Nanobody variants against a two-component response regulator

The target is a two-component response regulator from Methanoregulaceae, possibly a single domain of it: MTKSILIVEDDPVISQLIAWRLKKLGYGVVGTAQTAEEAISRIRSGAPDLVLLDIVLEEGVDGTALGSQIRKEYHIPFIYLTAHSDDETLSRAIETGPSGFLLKPFKDEELKVAIEVALKQVPGV

The starting nanobody, numbered sequentially along its chain, is: QVQLVESGGGLVQAGGSLRLSCAASGSNGIIYLMGWYRQAPGKQRELVAAILDDGDLFYGDFVKGRFTISRGNAKNTVYLQMNSLSVEDTAVYYCAAIIWTRRLGYTTYWGQGTQVTVSS

Predicted starting complex, target first:
């Protein structure tokens, strides 16, 4: 079964790049979302197996609030994408229970390993 | 500051060819992607072609083998060879780059755009 992934990234060029890399690696892409509202809508309709989630979204929206909601309400593994974060942001991110972090820029192999590790986790243990 | 400088647009008759070029300057960051997008009046901006730092190429479905993206000897320059142009290719063509730096992370930069007009 092809695992399907949702990309939450506010920059459309970057989200397209991530989608191309995922398809190259053999994953399905449910879609992309640029806002938290769009992300929740796609989770409900597309039931992704995993979410890639930028810590910092456009308009200063903190991606960690979305991460907390995904963990508590949907129980889908998610991986934060981060370029640069202060200690406070990282602490909040860790507390939301992600299945991993990917530092941008990342290579295809790093992306694949992070996804495979996250998909093998047992939620709630 | 990062600047993307485009050239090569203009007026061409249907069936003709144009070559666009774009050079990125003003950054010591890592260029992760360079490519071309286009926007016709009343339409959304759409991907034409992109080349990634590992050399992978991607083309929009409408290209159908007519366009070729390539990188110059300096990795900060990209070209778009456009052949078999039709009126439907008339648009403003934008260079885009994703550049990574420690301070800003991944950032997408856009050129000012160059007009391509195809007449019948």
């Amino acid at each position: 079964m092809t695992k399907s992934i949702l990309i939450v990234e506010d920059d459309p060029v970057i989200s397209q790049l991530i989608a191309w890399r995922l398809k190259k690696l053999g994953y399905g892409v449910v879609g992309t979302a640029q806002t938290a509202e769009e992300a929740i809508s796609r989770i409900r309709s597309g039931a992704p197996d995993l979410v890639l989630l930028d810590i910092v979204l456009e308009e200063g929206v903190d991606g960690t609030a979305l991460g907390s909601q995904i963990r508590k309400e949907y129980h889908i593994p998610f991986i934060y994408l981060t370029a640069h974060s202060d200690d406070e942001t990282l602490s909040r991110a860790i507390e939301t229970g992600p299945s991993g972090f990917l530092l941008k820029p990342f290579k295809d192999e790093e992306l694949k390993v992070a996804i495979e590790v996250a998909l093998k986790q047992v939620p709630g243990v | 500051q990062v600047q993307l400088v485009e050239s090569g647009g203009g007026l061409v008759q249907a069936g003709g060819s144009l070559r666009l070029s774009c050079a990125a300057s003003g950054s010591n960051g890592i260029i992760y992607l360079m490519g071309w997008y286009r926007q016709a009046p009343g339409k959304q901006r759409e991907l034409v072609a992109a080349i990634l730092d590992d050399g992978d190429l991607f083309y929009g479905d409408f290209v159908k083998g007519r366009f070729t993206i390539s990188r110059g000897n300096a990795k900060n320059t990209v070209y778009l060879q456009m052949n078999s142009l039709s009126v439907e290719d008339t648009a403003v063509y934008y260079c885009a780059a994703i550049i990574w730096t420690r301070r800003l992370g991944y950032t997408t930069y856009w050129g000012q755009g160059t007009q391509v007009t195809v007449s019948s």

All structures and binding effects here are computed estimates, untested by experiment.

What happens when the nanobody takes L52->F in CDR2 and Y106->F in CDR3? The variant is predicted to bind far worse than the start. Originally, L52 rests on target L17 and W20, and Y106 on target K104 and P105. One side chain grows and the other loses a hydroxyl, but the variant cannot be placed reliably, so its contacts offer no explanation.

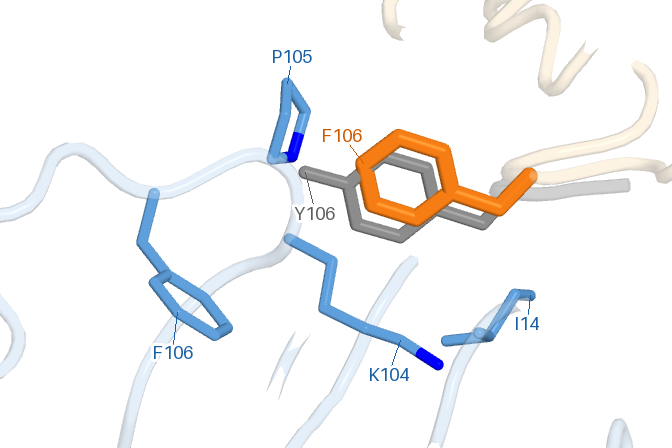
Y106->F is shown near target I14, K104, P105 and F106, with the old side chain gray, the new one orange and the target's residues blue. In every panel, a dashed line is a polar contact in that particular model; only those that persist from model to model count as bonds in the text.

How does the start respond to F58->S in CDR2 with W100->F and T108->W in CDR3? It comes out far behind in the prediction. Before the change, F58 lies against target W20, W100 hydrogen-bonds to the backbone of target K104, and T108 hydrogen-bonds to target D11 beside V13. The new arrangement is uncertain, though lost packing, lost hydrogen bonds and crowding by tryptophan are all plausible costs.

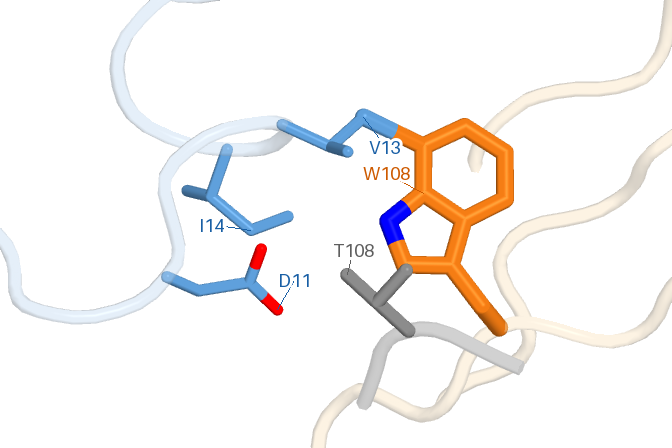
T108->W is shown with target D11, V13 and I14.

What if L52->F comes with its CDR2 neighbor D53->P and with Y106->R? This is expected to be a much weaker binder than the start, and it has no dependable modeled position. D53 only grazes target R21, but proline could distort the loop holding residue 52 against target L17 and W20. Arginine at 106 may also repel target K104, where tyrosine packs.

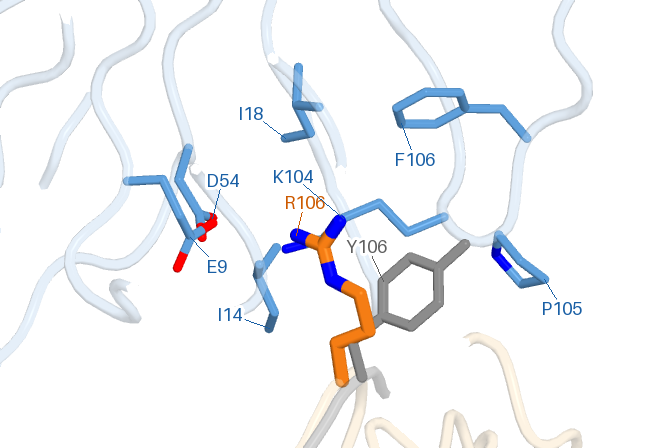
Y106->R, overlaid on the earlier design's pose, is shown with target residues including E9, I14, K104 and P105.

How do D56->L and F58->L in CDR2 fare alongside Y106->H? They are predicted to diminish binding sharply relative to the start. Leucine cannot keep the salt bridge from D56 to target K24, and the other mutations replace the rings lying on target W20 and on K104 and P105. Where the new side chains settle is unclear, and none can be blamed alone.

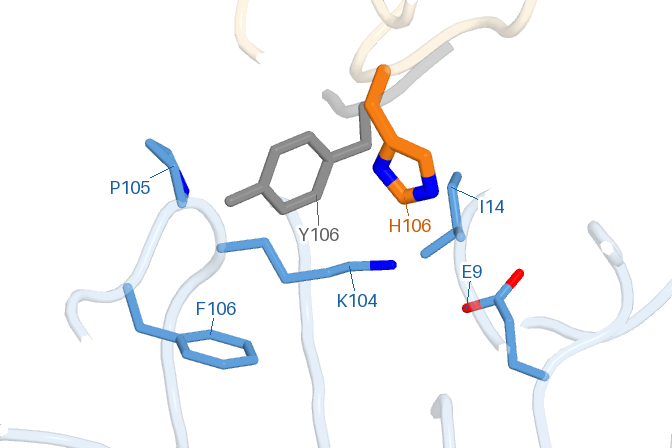
Y106->H is shown with target E9, I14, K104, P105 and F106.

What follows from changing only CDR2, through D54->G, D56->P and F58->N? The variant is predicted to bind worse, leaving the start as the best design so far. Both aspartates that pair with target K24 disappear, as does the ring on target W20. Glycine and proline might also reshape the loop, but the modeled complex is too uncertain to tell.

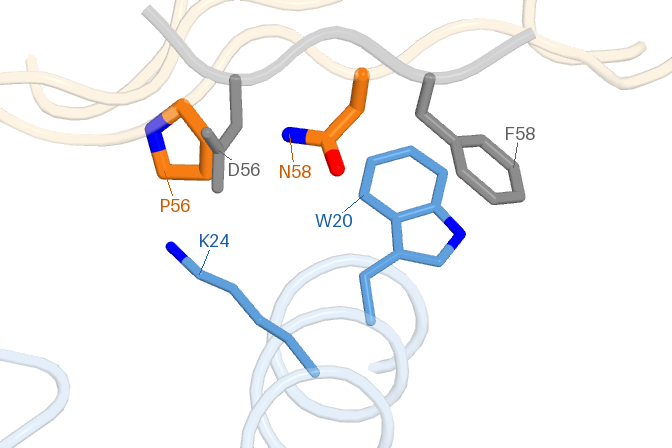
F58->N and D56->P are shown with target W20 and K24.

Does it matter if D54->R reverses a CDR2 charge while G105->T adds a side chain in CDR3? Predicted binding stays about level with the start, and neither mutation is kept. The salt bridge from D54 to target K24 goes, along with the faint contact of G105 with target A83, and neither replacement holds a steady contact. Binder W100 also stops packing against target K104. That salt bridge therefore seems dispensable here.

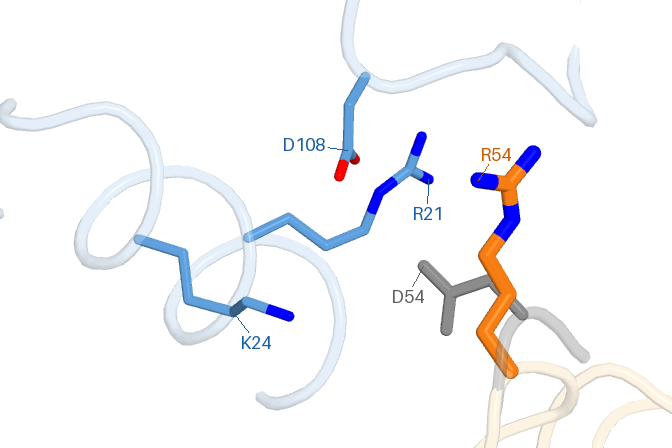
D54->R is shown with target R21, K24 and D108.

What is the effect of enlarging CDR2 side chains with A50->M, L52->Y and D56->E? This variant comes out behind the start in the prediction. A50 sits against target W20, whereas M50 merely brushes V13. Y52 keeps the leucine's contact with target W20 but loses L17, and E56 drops the salt bridge to K24. Binder L47 also leaves target W20, and W100 no longer packs against target K104 and P105, suggesting that the extra bulk shifts the whole nanobody.

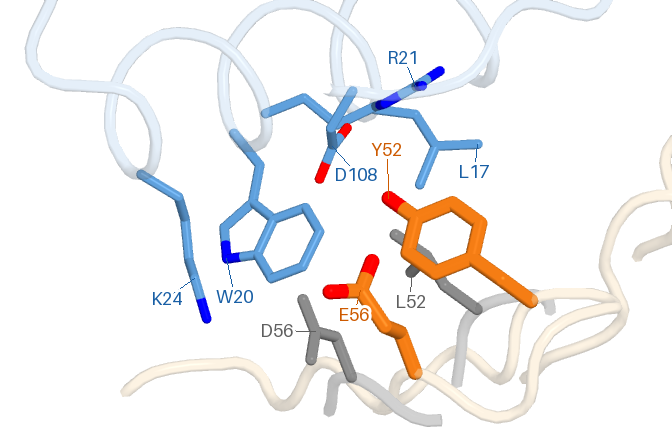
L52->Y and D56->E are shown with target L17, W20, R21, K24 and D108.

What does F58->H do on its own in CDR2? It is predicted to boost binding greatly, and this variant becomes the best design so far. Histidine lies against target W20 as phenylalanine does, and L33 in the binder's CDR1 now reaches W20 too. A smaller, more polar ring may let the nanobody settle better around the tryptophan, although the contacts only partly explain so large a gain.

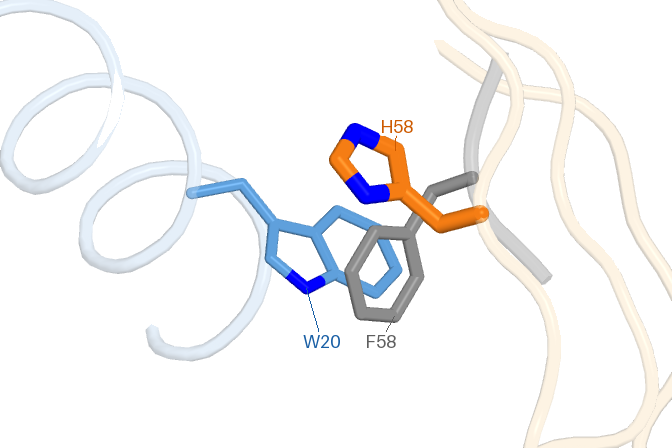
F58->H is shown with target W20.

With H58 in place, how does L52->Y combine with I98->M and T108->H in CDR3? The variant is predicted to bind far worse and is set aside. In the best design so far, L52 meets target L17 and W20, I98 covers target V13, I14 and L17, and T108 hydrogen-bonds to target D11. Longer or bulkier replacements may fit this largely hydrophobic helical surface poorly, but no trustworthy placement shows how.

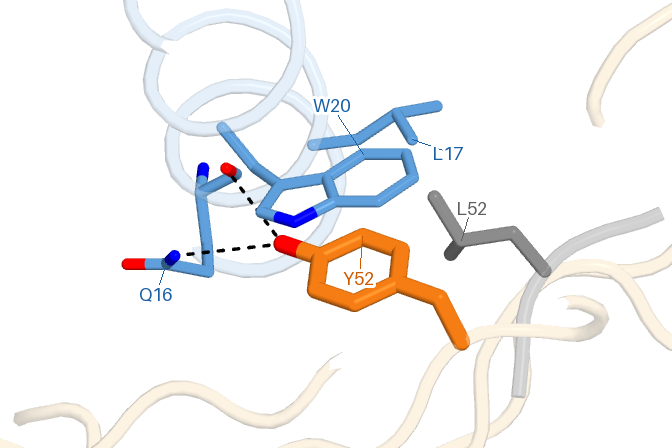
L52->Y is shown with target Q16, L17 and W20.

How does the H58 design take the CDR2 charge reversal D56->R? The prediction is essentially unchanged, and D56 stays. The salt bridge to target K24 gives way to an arginine lying against that lysine, with like charges close together, while binder L33 loses contact with target L17. Packing between the long side chains may offset the repulsion, or this charge pair may simply matter little.

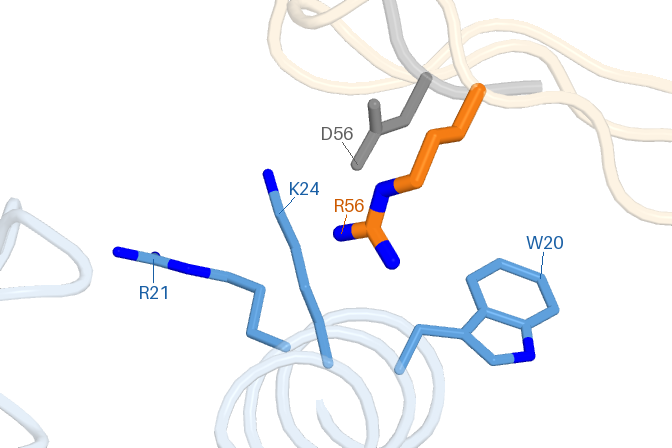
D56->R is shown with target W20, R21 and K24.

What about placing an acid in CDR1 with Y32->E? The variant is expected to bind about as well as the H58 design and is not carried forward. In that design Y32 leans on target P105, whereas glutamate only skims L17 and P105. The tyrosine's packing thus appears to contribute little.

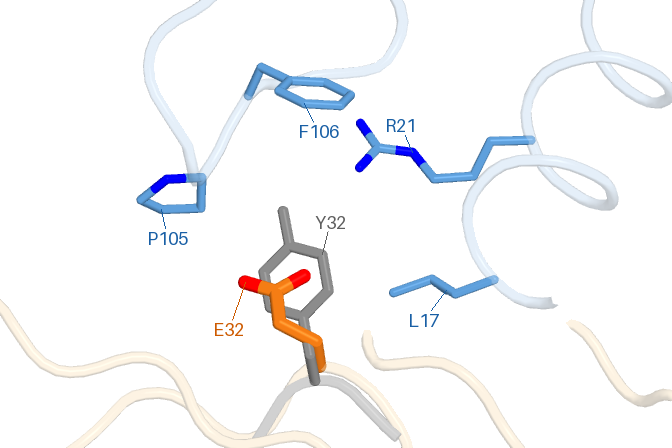
Y32->E is shown with target L17, R21, P105 and F106.

Where do W100->Y and Y106->D, both in CDR3, leave the H58 design? The variant comes out ahead in the prediction and becomes the best design so far. Y100 preserves the tryptophan's hydrogen bond to the backbone of target K104 and its contact with P105, and adds packing against K104. D106 gives up the tyrosine's contact with target P105 but stays against K104 and forms a salt bridge with it. Pairing an acid with this lysine is a plausible benefit, though the mutations are not tested separately.

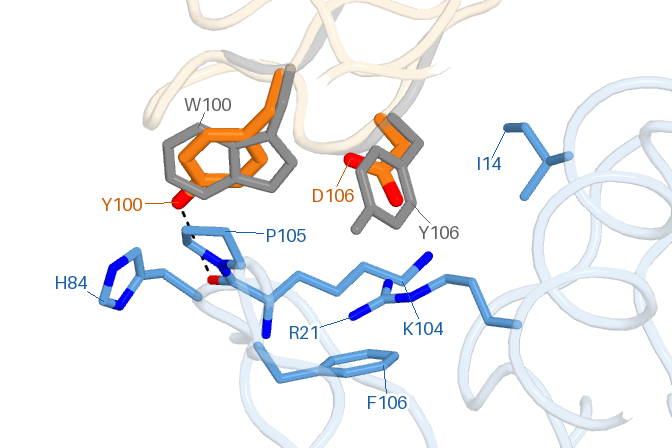
Y106->D and W100->Y are shown with target residues including I14, H84, K104 and P105.

What if that design takes A50->F in CDR2, with Y100->M and the reversion D106->Y in CDR3? It is expected to be a much weaker binder, so none of these is kept. F50 adds target L17 to the alanine's contact with W20, but binder L47 loses W20. M100 abandons target K104 and P105, hydrogen bond included, and scarcely reaches A83 and H84. Y106 regains target P105 at the cost of the salt bridge to K104.

Elsewhere, binder D54 loses its salt bridge to target K24, binder Y32 and Y37 gain hydrogen bonds to target R21 and Q16 respectively, and binder L33 meets target V13. The nanobody seems to shift, making new contacts that do not repay the losses.

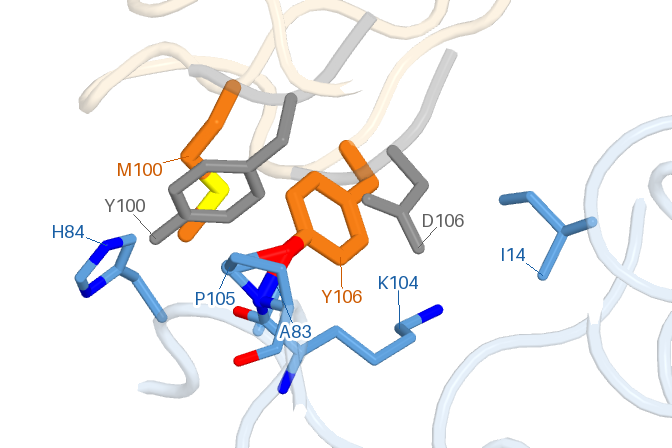
D106->Y and Y100->M are shown with target I14, A83, H84, K104 and P105.

Does T107->Y in CDR3 change anything? Predicted binding roughly matches the best design so far, which keeps T107. Threonine and tyrosine both make only glancing contact with target I14, so the larger ring apparently finds no useful extra surface.

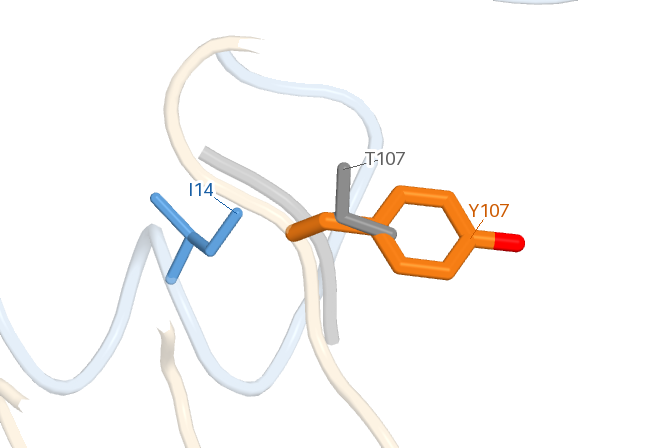
T107->Y is shown with target I14.

What comes of Y32->L in CDR1, D53->E in CDR2 and Y100->F in CDR3? The variant is predicted to bind better than the best design so far, and all three mutations are kept. Residue 32 moves from target P105 to L17, a natural hydrophobic partner for leucine. Residue 53 has no lasting target contact before or after. F100 still lies against target K104 and P105 without the backbone hydrogen bond, suggesting that the ring matters more than that bond, although no single mutation can take the credit.

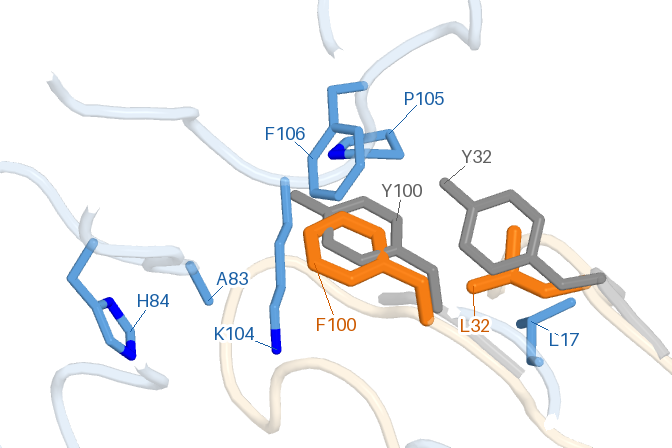
Y100->F and Y32->L are shown with target residues including L17, H84, K104 and P105.

The best design overall carries Y32->L, D53->E, F58->H, W100->F and Y106->D. It has a confidently modeled interface and is predicted to bind far better than the start. Its sequence is: QVQLVESGGGLVQAGGSLRLSCAASGSNGIILLMGWYRQAPGKQRELVAAILEDGDLHYGDFVKGRFTISRGNAKNTVYLQMNSLSVEDTAVYYCAAIIFTRRLGDTTYWGQGTQVTVSS

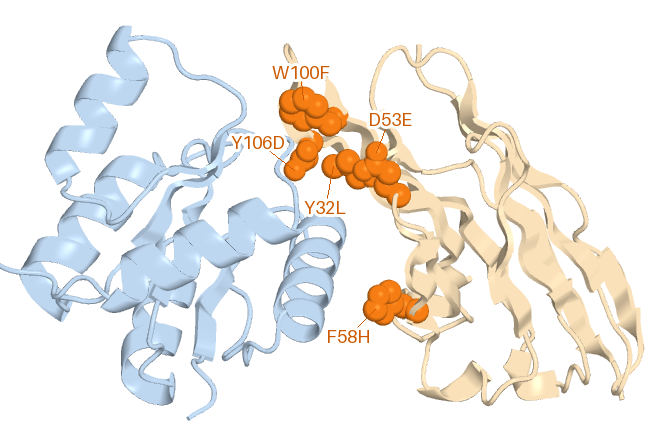
The final complex is shown with the target pale blue, the binder pale orange and the side chains that differ from the start as orange spheres.

Against this target, the predictions favor a close, mostly hydrophobic fit along the helix bearing V13, I14, L17 and W20. Binder L33, L47, A50, L52 and H58 surround target W20, and histidine at 58 is the one gain traced to a single mutation. Binder L32, L33, L52 and I98 cover target L17, while I98 and framework residues Y37 and W110 meet target V13. Beside them, the binder's small, polar T108 hydrogen-bonds to target D11.

At the target loop carrying K104 and P105, the predictions favor an aromatic ring at binder position 100 together with aspartate at 106. Either salt bridge to target K24 appears individually expendable, and binder positions 32 and 107 tolerate the changes tried. The predictions argue against combinations that enlarge binder residues 50, 52 or 108, or remove the ring at 58 or 100, though each of those warnings rests on variants with several mutations.